Target, divalent-cation tolerance protein CutA: MNSKILIGWTTLPSEKEALDLARGMVEDRLAACAQVDGPVQSTFRWKGIVDNAEEWRLVAKFHKDKGKALEQWLSENHPYDEPQWIAVEADLVSASYANWVSEEAGEDND

Starting antibody Fv, with each chain numbered sequentially: VH: EVQLVESGGGLVQPGGSLRLSCAASEFPISKEYMSWVRQAPGKGLEWVSVIILSGTTLYADSVKGRFTISRDNSKNTLYLQMNSLRAEDTGVYYCARRPRYSRIYWGQGTLVTVSS VL: DIQMTQSPSSLSASVGDRVTITCQASQDIGKDLNWYQQKPGKAPKLLIFDATNLETGVPSRFSASGSGTDFTFTISSLQPEDIATYYCHQKYIYPQTFGQGTRLEIK

The two are predicted to dock like this:
Amino acid sequence: MNSKILIGWTTLPSEKEALDLARGMVEDRLAACAQVDGPVQSTFRWKGIVDNAEEWRLVAKFHKDKGKALEQWLSENHPYDEPQWIAVEADLVSASYANWVSEEAGEDND
Amino acid sequence: EVQLVESGGGLVQPGGSLRLSCAASEFPISKEYMSWVRQAPGKGLEWVSVIILSGTTLYADSVKGRFTISRDNSKNTLYLQMNSLRAEDTGVYYCARRPRYSRIYWGQGTLVTVSS
Amino acid sequence: DIQMTQSPSSLSASVGDRVTITCQASQDIGKDLNWYQQKPGKAPKLLIFDATNLETGVPSRFSASGSGTDFTFTISSLQPEDIATYYCHQKYIYPQTFGQGTRLEIK
Repeated sequence: MNSKILIGWTTLPSEKEALDLARGMVEDRLAACAQVDGPVQSTFRWKGIVDNAEEWRLVAKFHKDKGKALEQWLSENHPYDEPQWIAVEADLVSASYANWVSEEAGEDND
Repeated sequence: EVQLVESGGGLVQPGGSLRLSCAASEFPISKEYMSWVRQAPGKGLEWVSVIILSGTTLYADSVKGRFTISRDNSKNTLYLQMNSLRAEDTGVYYCARRPRYSRIYWGQGTLVTVSS
Repeated sequence: DIQMTQSPSSLSASVGDRVTITCQASQDIGKDLNWYQQKPGKAPKLLIFDATNLETGVPSRFSASGSGTDFTFTISSLQPEDIATYYCHQKYIYPQTFGQGTRLEIK
């Protein structure tokens, strides 16, 4: 059974911006839940050089049917010009949690 | 509106020194890749220097040992210290910002003239 | 260092013409190439990022394609305000390098 519940990750340059995005996507009913943790130390190769930065991680739980809308919303609201966004579908979700996500951020509540 | 405002250009003799400033507004320069790019009169664009997120600095071969890029995060200002100036350093110097991956945006530039 | 060879160096065309400018990298740079418009006395303005993507507010008559070593920039129907010098820019590795520029004029 496909849960249709996705977990998505992005990173932001400050805690304030991460919290603002988390609030925005939940208020707009694009995600049911968004968690912010950090700071994290990001290490990455950039143009032949290993670089690093302090960032804050945002984790969203959302229904698959909102995936395109959330991705578009992030491209418009994220402070990075090309924000990283990675999501996976959950293999196991409790029935009550899956129902809650669909109620709070699903396509059809009628 | 995001702005980059360069200043500190002027006329200087060969062998002299000059310090350029680039004041940034509406984004923290510590969170972006900040560069200097120059353009000799009637010529194309030449990358000069970058300071990356960690603070590491890189330079074009033509300016290594003579120019120093730095930033003051409390003033949100990028600097280029130019020493041992040569006539071939004459040009408009642009400050450029790169938020992360793709887009690069430019200030309006400041003119440096190295002439006897 | 990566050399960027841009052609032609200058171009005259009529209003309404299709204009094509090419840029060739001396090694594979993927899609790490931007295109800029520079009008006299002004800073370069970003038109195209990552080889193919139109920057916000740039008219749809501008487009670009390519990856790897061969890149093409196109104005589908030249307008009088498009008179400028155009540059390609590899942002793949430092030192970053630019094409020599293409000066575009109206006949």

The structures and binding effects described here may be plausible, but all are computed rather than measured.

## Variant 1

Heavy-chain Y33->F in CDR-H1 is paired with heavy-chain R100->V in CDR-H3. Y33 rests against target W46 and hydrogen-bonds to target D51, while R100 forms a salt bridge with target E55 and both packs against and hydrogen-bonds to target Y80. The result is a predicted loss against the starting design. No reliable pose emerges, so the removal of polar contacts is only a possible cause.

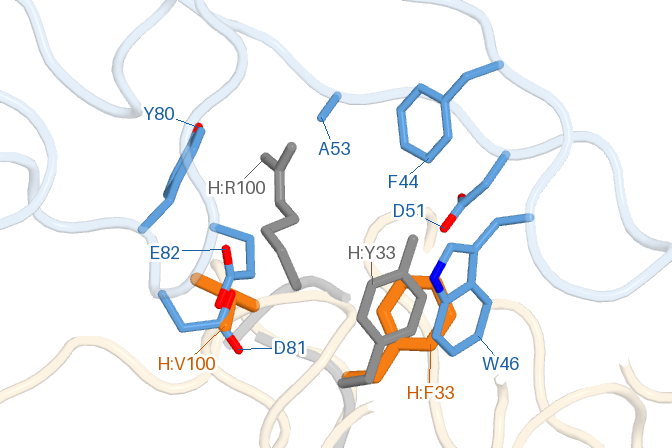
Heavy-chain Y33->F and R100->V overlaid on the earlier pose near target W46, D51 and Y80, with old side chains gray, new ones orange and target residues blue. In every panel, a dashed line is a polar contact in that particular model; some don't hold up in repeat predictions, and the text doesn't count them.

## Variant 2

The heavy chain takes L53->I in CDR-H2 and R100->L. L53 touches target A53 and hydrogen-bonds through its backbone to target D51; R100 engages target E55 and Y80. The pair is computed to be favorable and is carried forward.

I53 keeps the old contacts, whereas L100 trades the salt bridge for packing against target F44, W46 and Y80. Neighboring packing increases, though heavy-chain S102 loses a backbone hydrogen bond to target D81. Leucine probably suits this aromatic patch better than arginine, but neither substitution is tested alone.

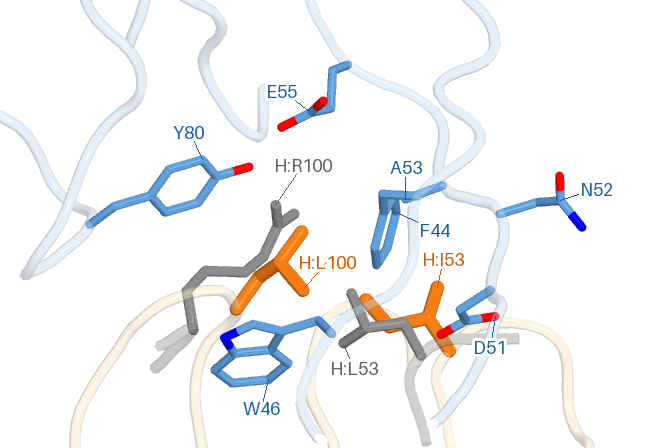
Heavy-chain L53->I and R100->L beside target F44, W46, A53 and Y80.

## Variant 3

Heavy-chain R98->Q comes with light-chain Y94->E in CDR-L3. R98 lies against target W46 and K47, bringing like charges together, and Y94 contacts target K47 and I49. The predicted effect is positive, making this the best design so far.

Q98 still touches target W46, and E94 retains the packing while adding a backbone hydrogen bond with target K47. That lysine gains a bond to the light-chain K91 backbone but loses its salt bridge to light-chain D32. Relief of charge repulsion may contribute to the shared gain.

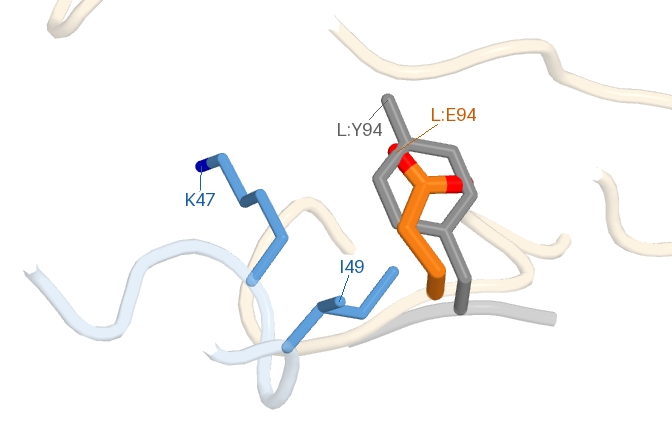
Light-chain Y94->E with target K47 and I49.

## Variant 4

Heavy-chain Q98->R and L100->P replace residues that both touch target W46, with L100 also reaching target F44 and Y80. This is a far poorer predicted binder than the best design so far. Its placement is uncertain, but arginine may restore the repulsion, and proline may distort the loop and cover less of the aromatic patch.

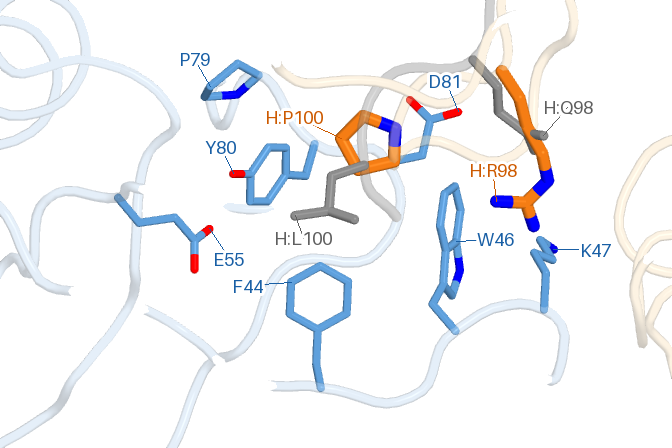
Heavy-chain Q98->R and L100->P superimposed on the earlier pose near target F44, W46, K47 and Y80.

## Variant 5

Heavy-chain S102->H and R103->Y alter the residues around target D81. S102 hydrogen-bonds to its backbone, while R103 gives it a backbone hydrogen bond and a salt bridge. A large predicted loss follows, with no dependable model of the complex. Bulky rings may fit poorly here, and tyrosine cannot replace the positive charge.

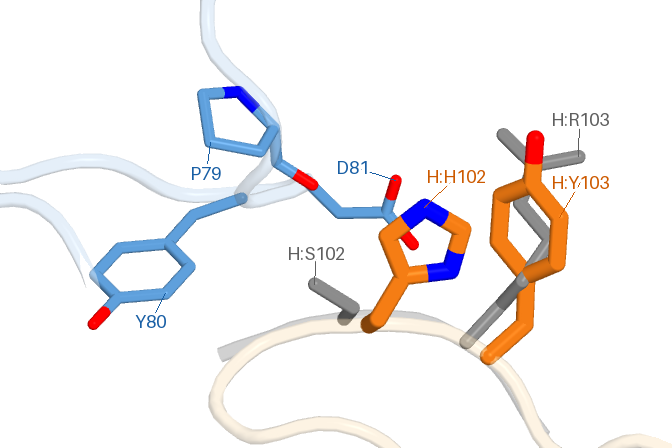
Heavy-chain S102->H and R103->Y near target P79, Y80 and D81.

## Variant 6

The substitutions are heavy-chain I53->L and Y101->P. I53 contacts target D51 and A53. Y101 nestles against target F44, W46, Y80 and E82, and pairs backbone to backbone with target D81 and E82. The predicted effect is strongly negative, and the pose is unresolved. Proline is the likelier cause, since it lacks both an aromatic ring and a backbone NH.

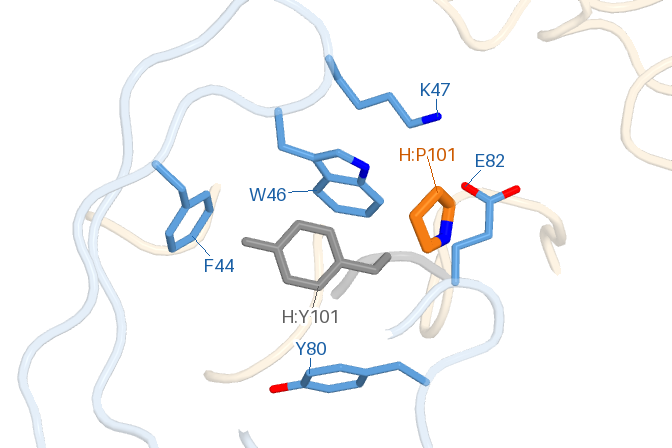
Heavy-chain Y101->P placed on the earlier pose among target F44, W46, Y80 and E82.

## Variant 7

Heavy-chain L100->I accompanies light-chain K91->D. L100 covers the target's aromatic patch, and the K91 backbone hydrogen-bonds to target K47. Predicted binding is essentially unchanged, so neither is adopted here. I100 covers the same residues, while D91 adds packing and a salt bridge to target K47. The contacts do not explain why this brings no net benefit.

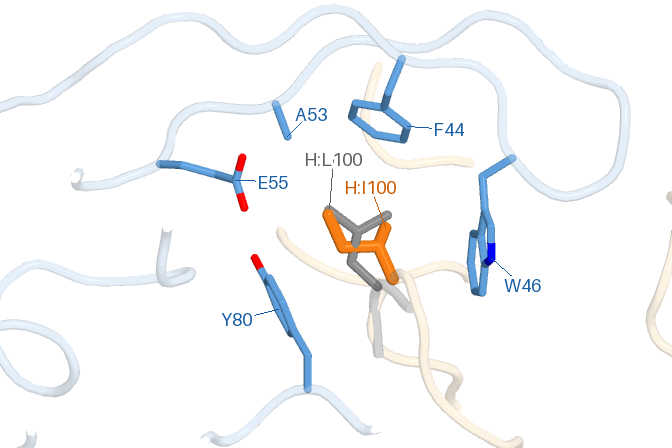
Heavy-chain L100->I beside target F44, W46 and Y80.

## Variant 8

Heavy-chain Y101->N and Y105->H replace tyrosines with different roles: Y101 joins the target's aromatic patch and bonds to its backbone, whereas Y105 only grazes target D81. The combination is computed to be highly unfavorable.

N101 merely brushes target D81, and H105 makes no lasting contact. Heavy-chain L100 also loses target F44, and the hydrogen bonds around target D81 rearrange, suggesting that the ring at 101 helps seat the whole loop.

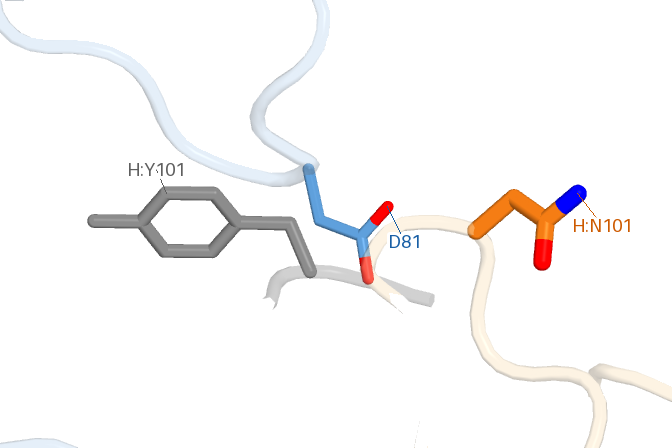
Heavy-chain Y101->N near target D81, with the old binder overlaid on the new pose.

## Variant 9

Heavy-chain I53->R and light-chain I93->R replace isoleucines that touch target D51 and A53, and target K47 and G48, respectively. The variant is a poorer predicted binder. Both arginines preserve those contacts, leaving the reason unclear, although extra positive charge beside target K47 could be costly.

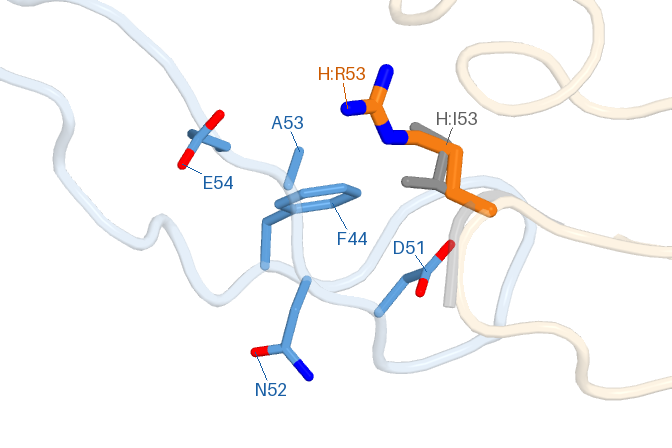
Heavy-chain I53->R with target D51, N52 and A53.

## Variant 10

Heavy-chain Y101->P is now combined with light-chain K91->D. Y101 engages the target's aromatic patch and the backbone of target D81 and E82, while K91 bonds to target K47. The predicted loss is large, and no trustworthy pose is found. Because D91 is tolerated in variant 7, suspicion falls on the proline.

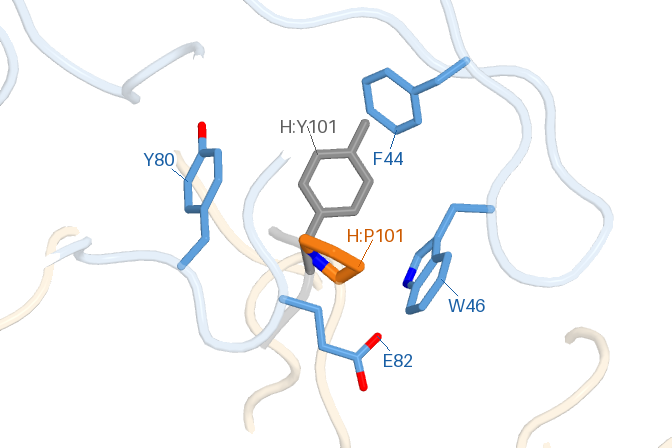
Heavy-chain Y101->P near target F44, W46, Y80 and E82.

## Variant 11

Heavy-chain L100->F and R103->T change the leucine on the target's aromatic patch and the arginine paired with target D81. Together they are computed to be very unfavorable. With the bound geometry uncertain, crowding by phenylalanine and removal of the salt bridge both remain possible reasons.

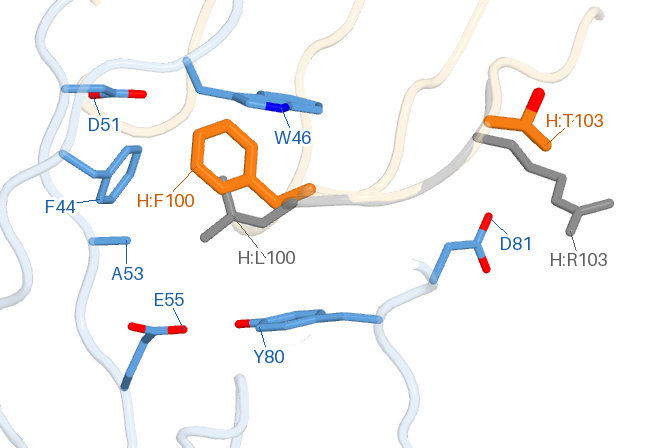
Heavy-chain L100->F and R103->T beside target F44, W46, Y80 and D81.

## Variant 12

Heavy-chain Y33->F and S54->W replace residues that hydrogen-bond to target D51; Y33 also leans on target W46. This gives a much poorer predicted binder, which cannot be placed reliably. Losing the hydroxyls may leave the target aspartate short of partners, and tryptophan may be too large for the serine's space.

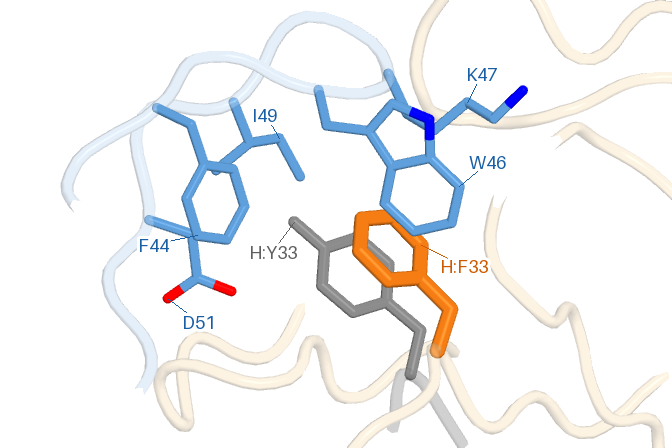
Heavy-chain Y33->F overlaid on the earlier pose near target W46, I49 and D51.

## Variant 13

The light chain takes K91->D and E94->Y. Both old residues hydrogen-bond through their backbones to target K47, and E94 also lies against target K47 and I49. There is a predicted gain, and both substitutions enter the best design so far.

D91 keeps its backbone bond and adds a salt bridge to target K47. Y94, the starting residue, keeps the packing but not the backbone bond. Since D91 brings no net gain alongside E94 and heavy-chain I100 in variant 7, one acid in this loop may be enough. The return to tyrosine also hints that heavy-chain Q98 matters more in variant 3.

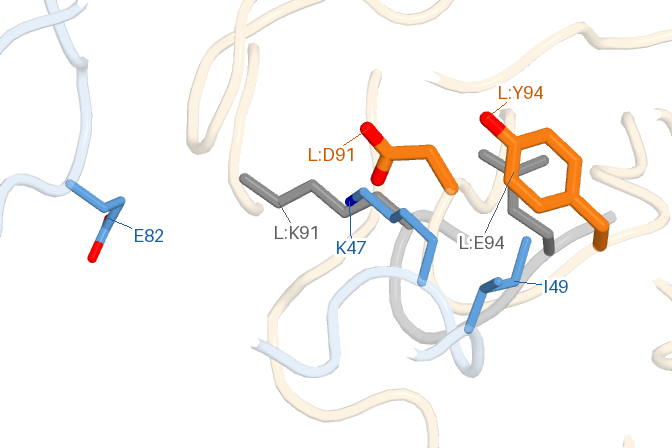
Light-chain K91->D and E94->Y with target K47, I49 and E82.

## Variant 14

Heavy-chain I52->F is paired with light-chain I93->M. I52 sits against target I49 and D51, while I93 only skims target K47 and G48. Relative to the best design so far, the predicted effect is negative.

Both replacements keep those contacts, and light-chain D32 regains its salt bridge to target K47. However, heavy-chain S54 loses its backbone bond to target D51, and heavy-chain L58 and Y101 lose some packing. The larger phenylalanine may push its neighbors out of position.

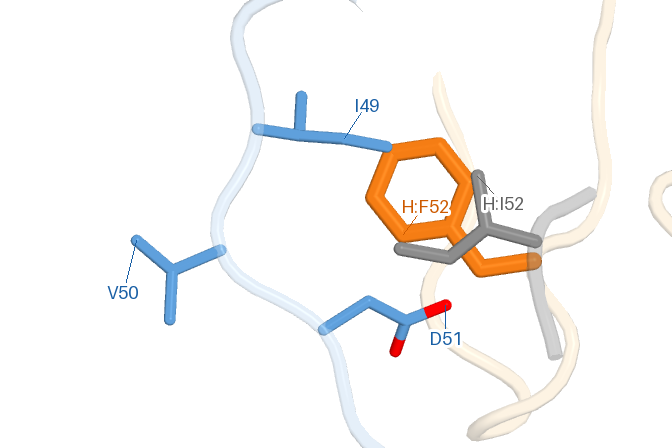
Heavy-chain I52->F beside target I49, V50 and D51.

## Variant 15

Heavy-chain L100->R and Y101->F change residues that each contact target F44, W46 and Y80. The outcome is a large predicted loss. F101 preserves the aromatic packing and backbone bonds, whereas R100 recovers the salt bridge to target E55 but leaves target W46. As in variant 2, nonpolar coverage seems worth more than that bridge, though the missing tyrosine hydroxyl could also matter.

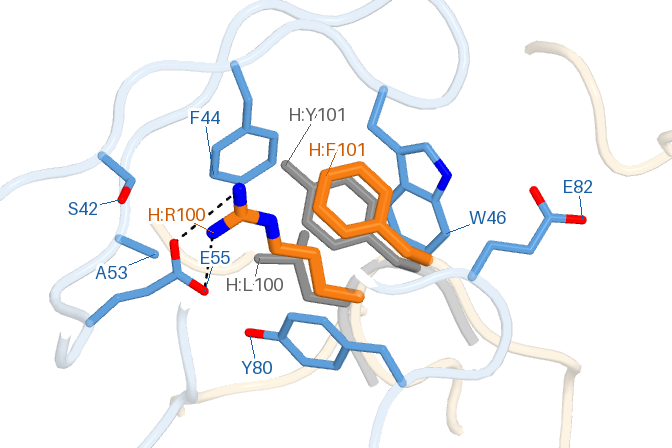
Heavy-chain L100->R and Y101->F among target F44, W46, E55 and Y80.

## Variant 16

Heavy-chain Y33->W joins Y101->P. Y33 contacts target W46 and D51, and Y101 spans the target's aromatic patch and the backbone of target D81 and E82. The pair is computed to be strongly unfavorable.

W33 still hydrogen-bonds to target D51 and reaches target W46, K47 and I49. P101 touches target W46 and E82 but loses the backbone pairing, and heavy-chain L100 slips off target Y80. This again points to proline disrupting CDR-H3.

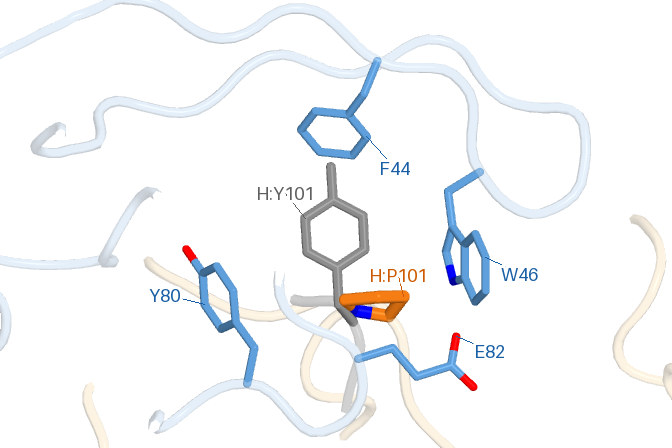
Heavy-chain Y101->P with target F44, W46, Y80 and E82.

## Variant 17

Heavy-chain L100->S and R103->T shorten the side chains facing the target's aromatic patch and target D81, respectively. The predicted effect is sharply negative. S100 reaches only target Y80, T103 scarcely meets target D81, and heavy-chain Y101 loses target F44. Small polar residues apparently replace neither the packing nor the charge pairing, although their separate costs are unknown.

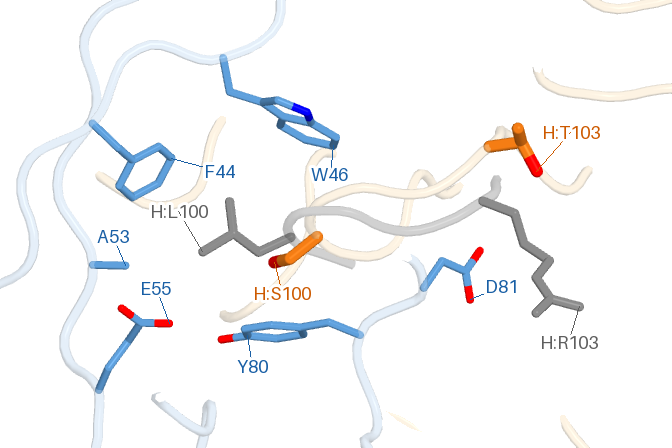
Heavy-chain L100->S and R103->T near target F44, W46, Y80 and D81.

## The resulting design

Variant 13 is the best overall: VH: EVQLVESGGGLVQPGGSLRLSCAASEFPISKEYMSWVRQAPGKGLEWVSVIIISGTTLYADSVKGRFTISRDNSKNTLYLQMNSLRAEDTGVYYCARQPLYSRIYWGQGTLVTVSS VL: DIQMTQSPSSLSASVGDRVTITCQASQDIGKDLNWYQQKPGKAPKLLIFDATNLETGVPSRFSASGSGTDFTFTISSLQPEDIATYYCHQDYIYPQTFGQGTRLEIK

It carries heavy-chain L53->I, R98->Q and R100->L with light-chain K91->D. It is a far better predicted binder than the start, and its interface is modelled with confidence.

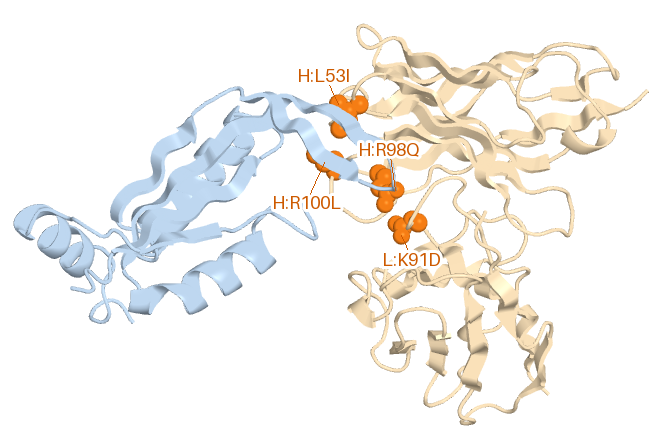
The whole final complex, with the target pale blue, the binder pale orange and side chains that differ from the start as orange spheres.

## What the predictions favor

CDR-H3 carries the core of the modelled interface. Against target F44, W46 and Y80, the predictions favor a medium aliphatic side chain at heavy-chain 100, leucine or perhaps isoleucine, next to heavy-chain Y101, whose backbone pairs with target D81 and E82. Small, polar heavy-chain S102 and positively charged R103 complete the hold on target D81.

Around target D51, the favored arrangement keeps the hydroxyls of heavy-chain Y33 and S54, with aliphatic residues at heavy-chain 52 and 53. Near target K47, it combines neutral heavy-chain Q98, acidic light-chain D91 and packing from light-chain Y94.

The predictions argue against proline at heavy-chain 100 or 101, arginine or small side chains at heavy-chain 100, losing heavy-chain R103, large rings at heavy-chain 52, 54, 100 or 102, and added positive charge near target K47. Because the substitutions come in pairs, each single-position preference remains an inference.